A minibinder against an IrrE N-terminal-like domain-containing protein

The surface this binder covers is built from several helices and their neighboring loops, with exposed hydrophobic side chains lying among histidines, acidic residues and arginines. It belongs to an IrrE N-terminal-like domain-containing protein from Burkholderiaceae, and the sequence shown may be a single domain of that protein.

Target sequence: MRFLNEIGIPARYEKGATGFTVGCRIDRGTLAVDPACRVSTVLHEGAHLAITPRCFRALMNGNLFAGQREMLRIMGETDLHPDDPLYRAVIQCSDPEATAWAWAAGIELGLPGDEIIRADEYGGDGEEIRLALQMRSYIGVHGLAHAGFCEIRERNGVAAWPQMKFWTQEVGMPETCTQLACLRATSHSDER

Starting minibinder, 87 residues: GRVQRSLFLEALDPETEILMRAAVVLVGDLVVLQILKIDDSPPDGSARVEDRTKIVPATPTAFDDLAAFAREQFKDFPHVNEDEESD

A model of the two together, with the target as the first chain:
Amino acid sequence: MRFLNEIGIPARYEKGATGFTVGCRIDRGTLAVDPACRVSTVLHEGAHLAITPRCFRALMNGNLFAGQREMLRIMGETDLHPDDPLYRAVIQCSDPEATAWAWAAGIELGLPGDEIIRADEYGGDGEEIRLALQMRSYIGVHGLAHAGFCEIRERNGVAAWPQMKFWTQEVGMPETCTQLACLRATSHSDER
Amino acid sequence: GRVQRSLFLEALDPETEILMRAAVVLVGDLVVLQILKIDDSPPDGSARVEDRTKIVPATPTAFDDLAAFAREQFKDFPHVNEDEESD
Repeated sequence: MRFLNEIGIPARYEKGATGFTVGCRIDRGTLAVDPACRVSTVLHEGAHLAITPRCFRALMNGNLFAGQREMLRIMGETDLHPDDPLYRAVIQCSDPEATAWAWAAGIELGLPGDEIIRADEYGGDGEEIRLALQMRSYIGVHGLAHAGFCEIRERNGVAAWPQMKFWTQEVGMPETCTQLACLRATSHSDER
Repeated sequence: GRVQRSLFLEALDPETEILMRAAVVLVGDLVVLQILKIDDSPPDGSARVEDRTKIVPATPTAFDDLAAFAREQFKDFPHVNEDEESD
């Protein structure tokens, strides 16, 4: 909890908090966490907010797939070029990247690997995912690196993932995209 | 494990909104291929995800063979983003 707030992801305790995942709710770019929520779940949901560009975080409200769709619609409405850093950052906002981020955060916090990802998570594939992360072959690691968060190999004195260069996506925003994101967030804050 | 070579491919089809990503990674004495195909077009807010993973011994041609296979899967996308690492 303290870690998420320190890196700029607003997170609070709320007894009985739940949403798309048990014990944790995403509330317009912030995280509400039941005190009994698994650390693995807190890290994973926090990861989704952290990898989402700052101007789009308010679109993340409950259903992450709905938030992703809205970001894609805004990119389409502004004709954002596929080579634009924001375009790349948005299409990297997916579950494998969140998983790789959560692993790196858990390692930074000194957590045991089986608390970062439990065996029963990911449809029972949690151990296989941990092994792929430890090998650095997991696709989410490479997507995270493509979005600029980390390096795949040590270079120029910068260590490879799970060492992170930064924790939150702050890629520069075309003014049009920022304005549309703000309109969408205010117009649809609690509803469609 | 230190990554010796990698290829990352990513493309979004603007017409279908299908997102496809692939990683080919040479690490240790293995080459690992992973391909994800994400279709979030269902109106109920769900997404369809196809995950294909293949692991082979790192023979002299294994990385290049799996990289060629991965690139073939992306041949029909209008724009493909890629990163490549090598020794």

All structures and outcomes here come from computation, and none has been checked by experiment.

The starting binder lays its strands across target I91, I139, H142 and H146. One of its loops reaches target F65 and R69, and its acidic tail meets target R153 and R155. Each variant is made from the working design, the highest-ranked sequence so far, and is compared with it.

Mutating R to I at position 21 makes predicted affinity far lower. The arginine, on the binder's second strand, hydrogen-bonds to target S94 and forms a salt bridge with target E97. Isoleucine can do neither, which probably explains the loss, although the variant cannot be placed reliably on the target and its contacts are unknown.

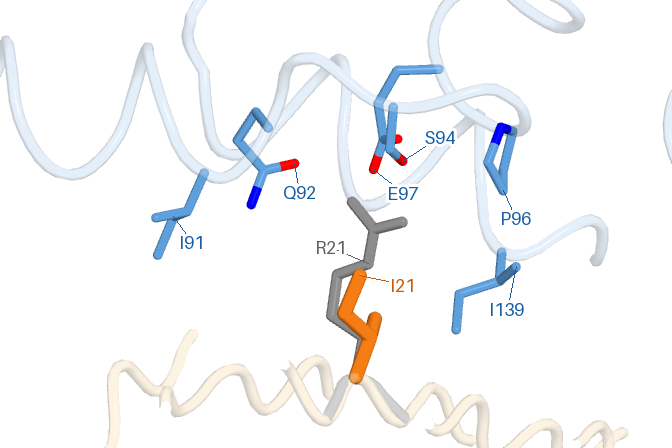
R to I at position 21, overlaid on the earlier design's pose near target S94 and E97, with the old side chain gray, the new one orange and target residues blue. In every panel, a dashed line is a polar contact in that particular model; the description keeps to bonds found in a majority of the models.

With A to W at position 22, the design ranks lower. Both residues only graze target I139 from the second strand. Some contacts appear elsewhere, while the backbone of binder P42 loses its hydrogen bond to target R69. The bulky ring may shift the binder's fit, but the contacts give no clear cause.

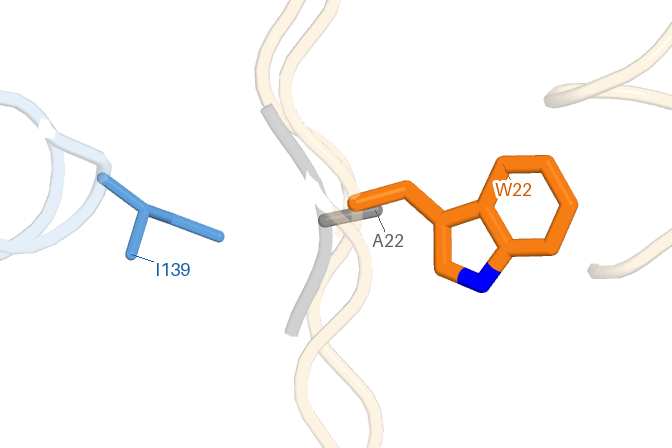
A to W at position 22, beside target I139.

Changing R to K at position 21 improves the modelled interface, and the mutation enters the working design. Lysine keeps the bonds to target S94 and E97 and adds a hydrogen bond to the backbone of target I91, although binder E10 now lies near the like-charged target E97. Taken with the isoleucine result, this suggests a site that needs a positive hydrogen-bond donor and accommodates a compact ammonium group better than arginine's broad guanidinium.

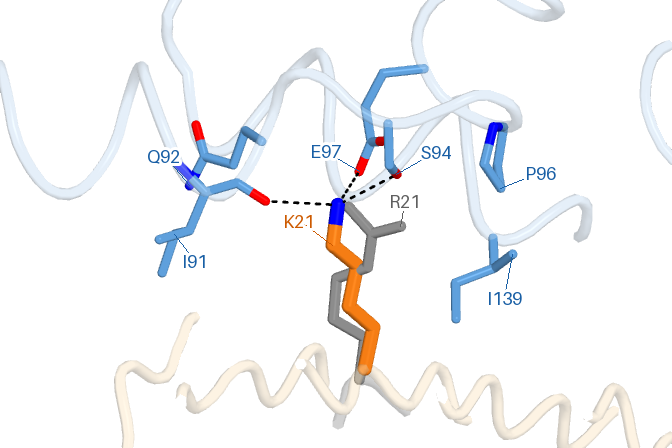
R to K at position 21, with target I91, Q92, S94 and E97.

Predicted binding is essentially unchanged by L to Y at position 12, on the first strand. Leucine rests against target I91, and tyrosine reaches target L72 as well. Contacts elsewhere are both gained and lost, with binder L36 leaving target I139, so the effects may cancel. Leucine stays.

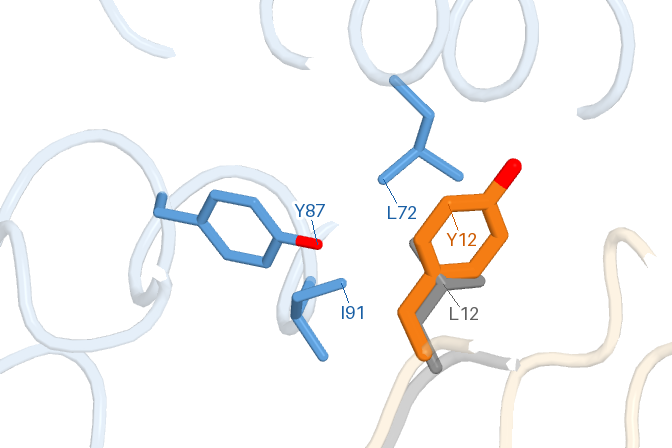
L to Y at position 12, among target L72, Y87 and I91.

The variant with V to T at position 32 ranks about level with the working design and is not kept. These similarly shaped side chains both lean on target S137 from the third strand, and the new hydroxyl finds no hydrogen bond with the target.

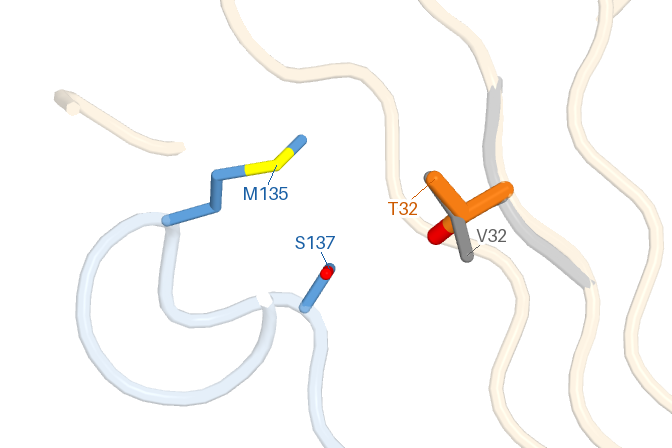
V to T at position 32, near target M135 and S137.

On the fifth strand, E to Y at position 82 leaves predicted affinity much as it was. Either residue only brushes target H146, so neither a charge nor a ring seems to have much to act on. Glutamate is retained.

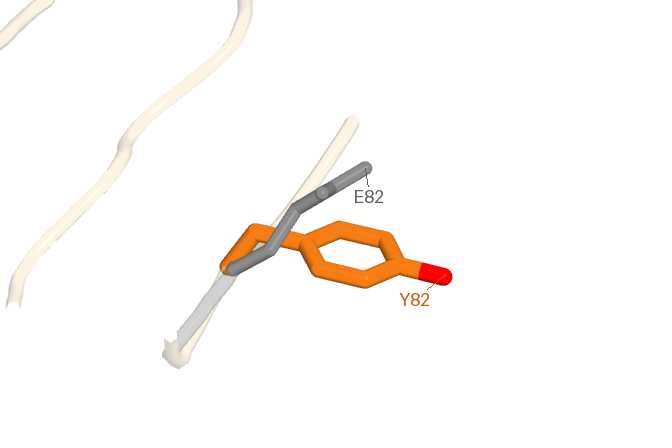
E to Y at position 82, with no target residue near enough to draw.

The mutation E to V at position 10 is predicted to stabilize the complex and is carried forward. This first-strand glutamate touches target I91 and hydrogen-bonds to target Q92, but sits close to the negative charge of target E97. Valine packs against target I91 and H146, while target Q92 gains a hydrogen bond from binder K21 and contact with binder F8. Relief of repulsion and a better nonpolar fit plausibly both contribute, even though binder L12 loses contact with target I91.

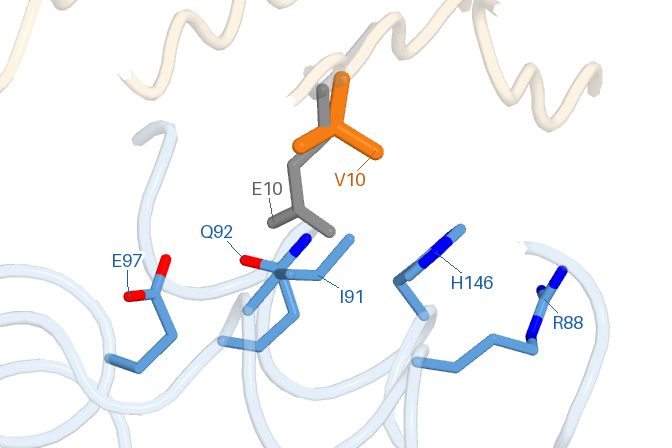
E to V at position 10, with target I91, Q92, E97 and H146.

The modelled interface deteriorates with F to W at position 8. From the first strand, phenylalanine contacts target Q92, I139, H142, G143 and H146. Tryptophan loses Q92 from this set, and the contacts of binder V10 with target H146 and binder N81 with target P82 also go, as does the hydrogen bond from binder K21 to Q92. The larger ring appears to unsettle a site that phenylalanine already fills.

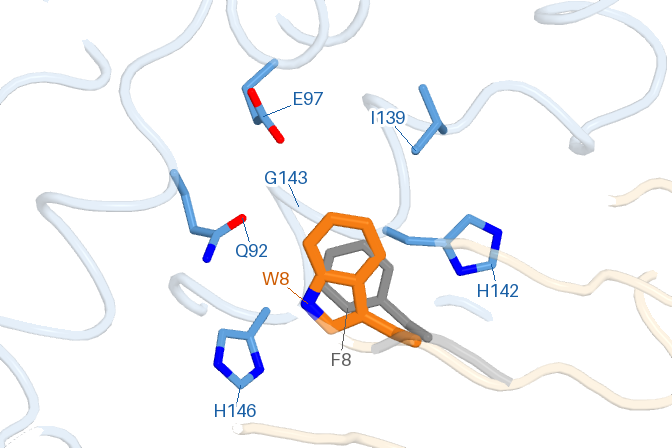
F to W at position 8, among target Q92, I139, H142, G143 and H146.

Changing K to I at position 54 has no appreciable effect on the ranking, and lysine stays. This fourth-strand position makes no lasting contact with the target in either form.

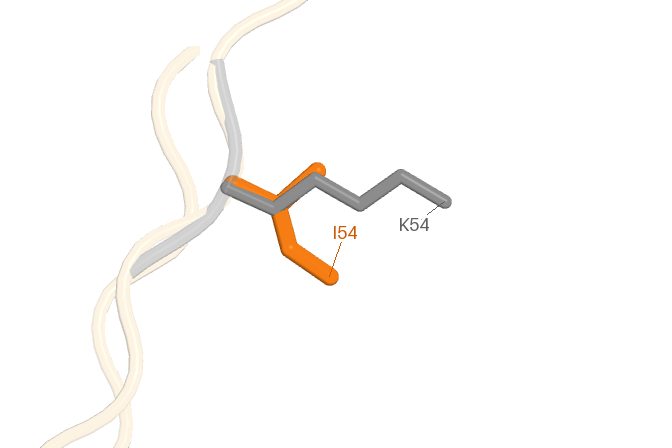
K to I at position 54, with no target residue within drawing distance.

With L to Y at position 30, predicted binding is about the same. The third-strand leucine just reaches target M135, and tyrosine has no consistent partner, so little seems to be at stake. The working design keeps leucine.

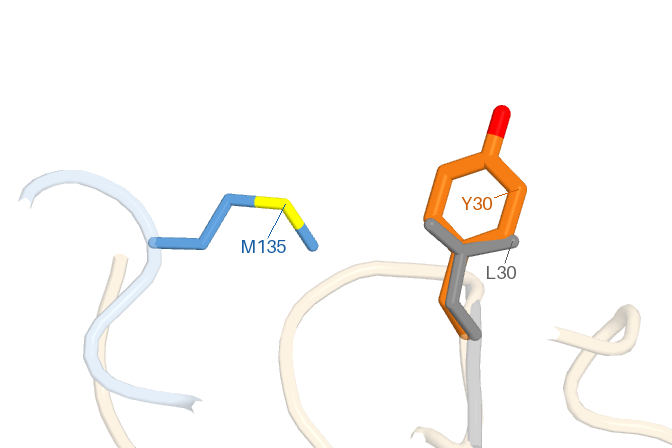
L to Y at position 30, near target M135.

Near the binder's C terminus, S to D at position 86 hardly moves predicted affinity and is set aside. A glancing contact with target R153 becomes a hydrogen bond, but through the binder's backbone. The added carboxylate forms no salt bridge, which may be why the opposite charges bring no benefit.

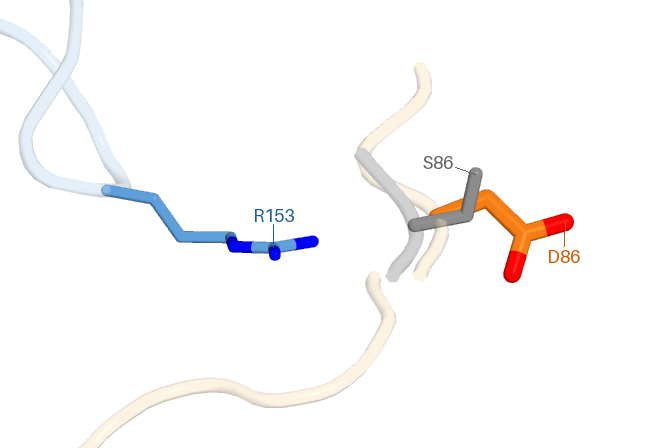
S to D at position 86, beside target R153.

The mutation D to P at position 83 is predicted to destabilize the complex. On the fifth strand, aspartate forms a salt bridge with target R88 and a hydrogen bond to target H146. Proline still touches H146 but makes neither bond, and binder V3, V10 and N81 also lose contacts. The missing polar interactions are a likely cause, perhaps compounded by proline's poor fit to strand geometry.

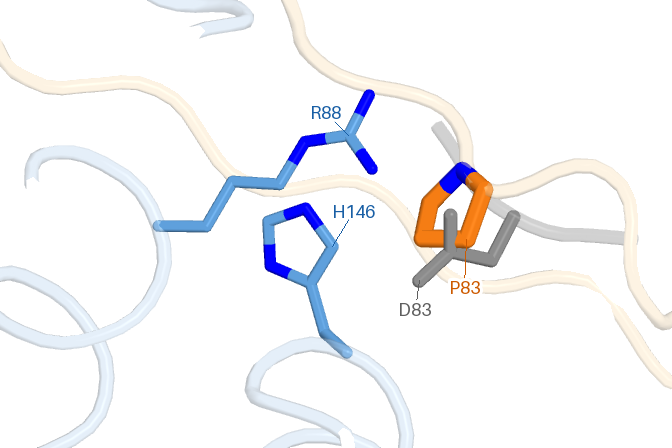
D to P at position 83, with target R88 and H146.

The modelled interface holds roughly steady with V to N at position 25, on the second strand. Asparagine preserves valine's packing against target S137 and H142 and adds a hydrogen bond to the histidine. That bond may only repay the cost of taking an amide out of water. Valine remains.

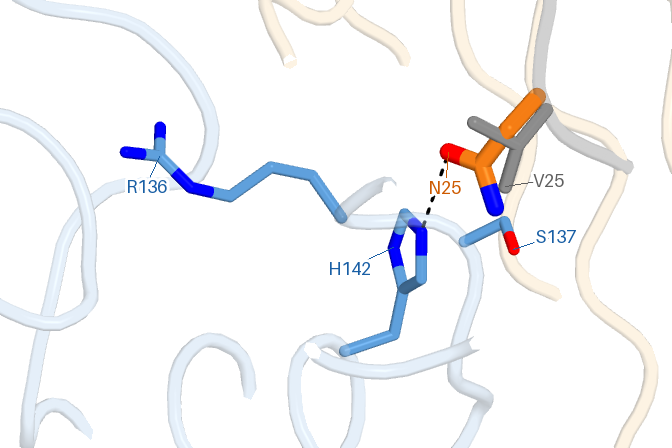
V to N at position 25, near target S137 and H142.

Predicted affinity is higher with D to F at position 40, which joins the working design. The loop aspartate scarcely reaches target R69 and L72. Phenylalanine lies along the target helix against F65, Q68, R69 and L72, and its backbone hydrogen-bonds to R69. Binder L12 now meets target L72, and binder E17 forms salt bridges with target R69 and R73. The ring probably anchors the loop on nonpolar surface, including the carbon chains of glutamine and arginine, while E17 complements the nearby charges.

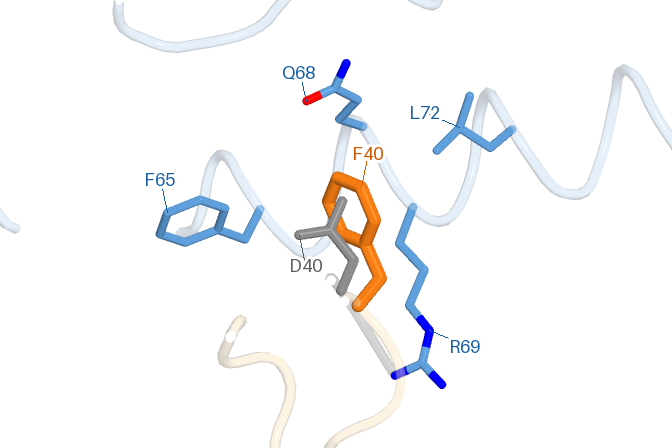
D to F at position 40, with target F65, Q68, R69 and L72.

Made on this new background, S to D at position 86 again leaves the ranking about where it was. Its backbone hydrogen-bonds to target R153, as does that of binder Q4, but the aspartate still forms no salt bridge. Serine is kept.

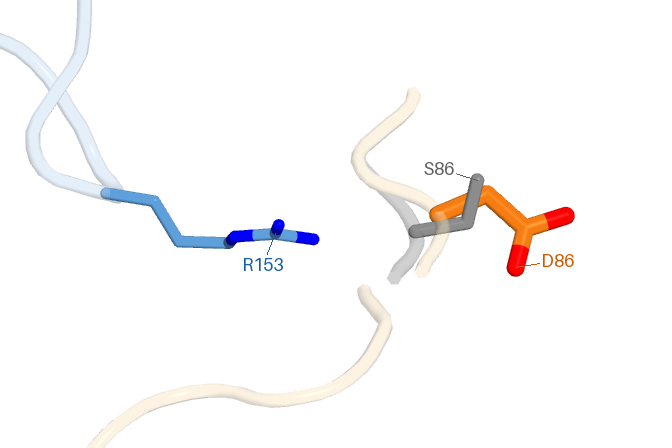
S to D at position 86, shown with target R153.

Mutating N to Q at position 81 makes little difference to predicted binding. Both amides, on the fifth strand, touch target P82 and H146 and hydrogen-bond to the P82 backbone. The longer glutamine also bonds to target D83, without evident benefit, and is not adopted.

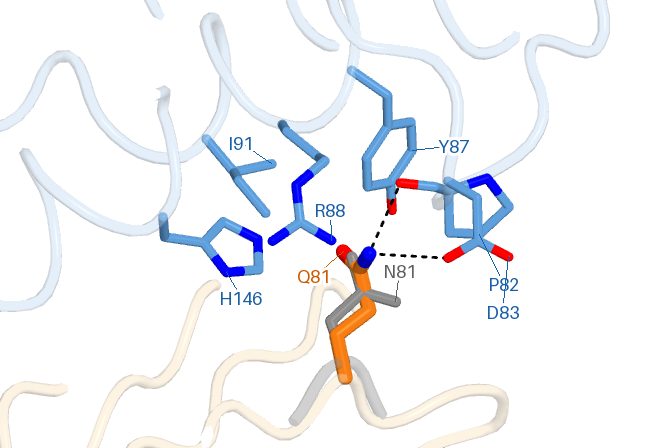
N to Q at position 81, near target P82, D83 and H146.

The variant with A to V at position 23 ranks alongside the working design, so alanine stays. Either second-strand residue sits against target I139 and H142, and with valine present binder K21 also touches I139. The site seems to tolerate the extra bulk without rewarding it.

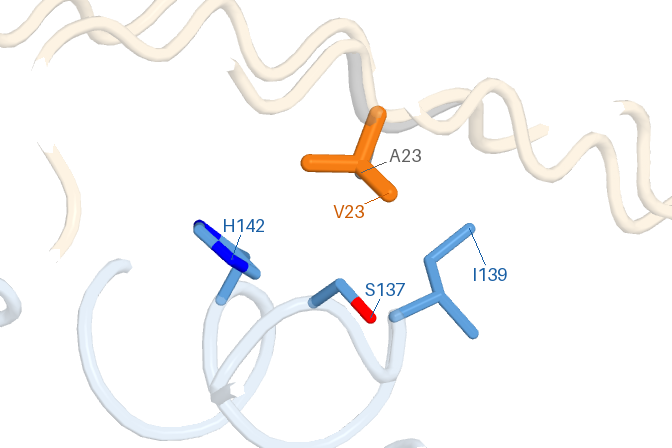
A to V at position 23, with target S137, I139 and H142.

Predicted binding is reduced by L to P at position 19. Proline, like leucine, contacts target I91, and some new packing appears around target P96 and I139. However, binder L12 leaves target L72, and binder E17 loses its salt bridges to target R69 and R73. Lacking a backbone NH, proline may distort the second strand and displace these neighbors.

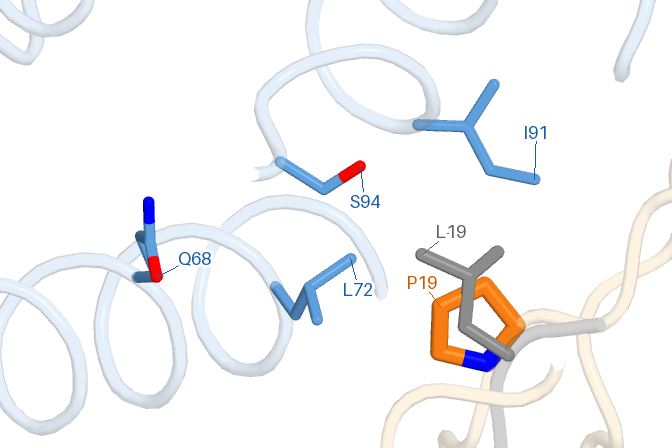
L to P at position 19, near target L72, I91 and S94.

The best design overall combines R to K at position 21, E to V at position 10 and D to F at position 40. It ranks far higher than the start, and its interface is predicted with confidence.

Final sequence: GRVQRSLFLVALDPETEILMKAAVVLVGDLVVLQILKIDFSPPDGSARVEDRTKIVPATPTAFDDLAAFAREQFKDFPHVNEDEESD

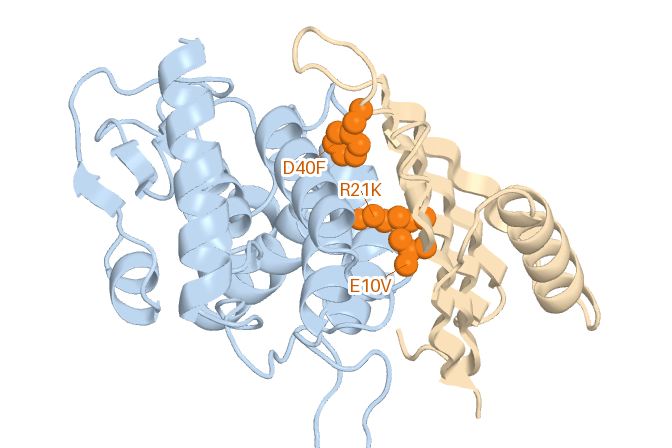
The final complex, with the target pale blue, the binder pale orange and the side chains that differ from the start as orange spheres.

On this target, the predictions favor a largely nonpolar strand face with well-placed charges. Binder F8, V10, L19 and A23 cover the surface formed by target I91, I139, H142 and H146, with phenylalanine preferred to tryptophan at position 8 and a small hydrophobic residue preferred to an acid at position 10. Binder position 21 calls for a positive donor facing target S94 and E97, lysine being the best of those tried. Aspartate at binder position 83 suits target R88 and H146. An aromatic ring at binder position 40 suits the target helix bearing F65 and L72, where binder E17 pairs with the arginines.

The predictions argue against a hydrophobic replacement at binder position 21, a negative charge beside target E97, tryptophan at binder position 8 or 22, and proline at strand position 19 or 83. They offer little for an extra hydrogen bond at binder position 25, 81 or 86, or for the mutations tried at positions 30, 54 and 82, which have little or no contact with the target.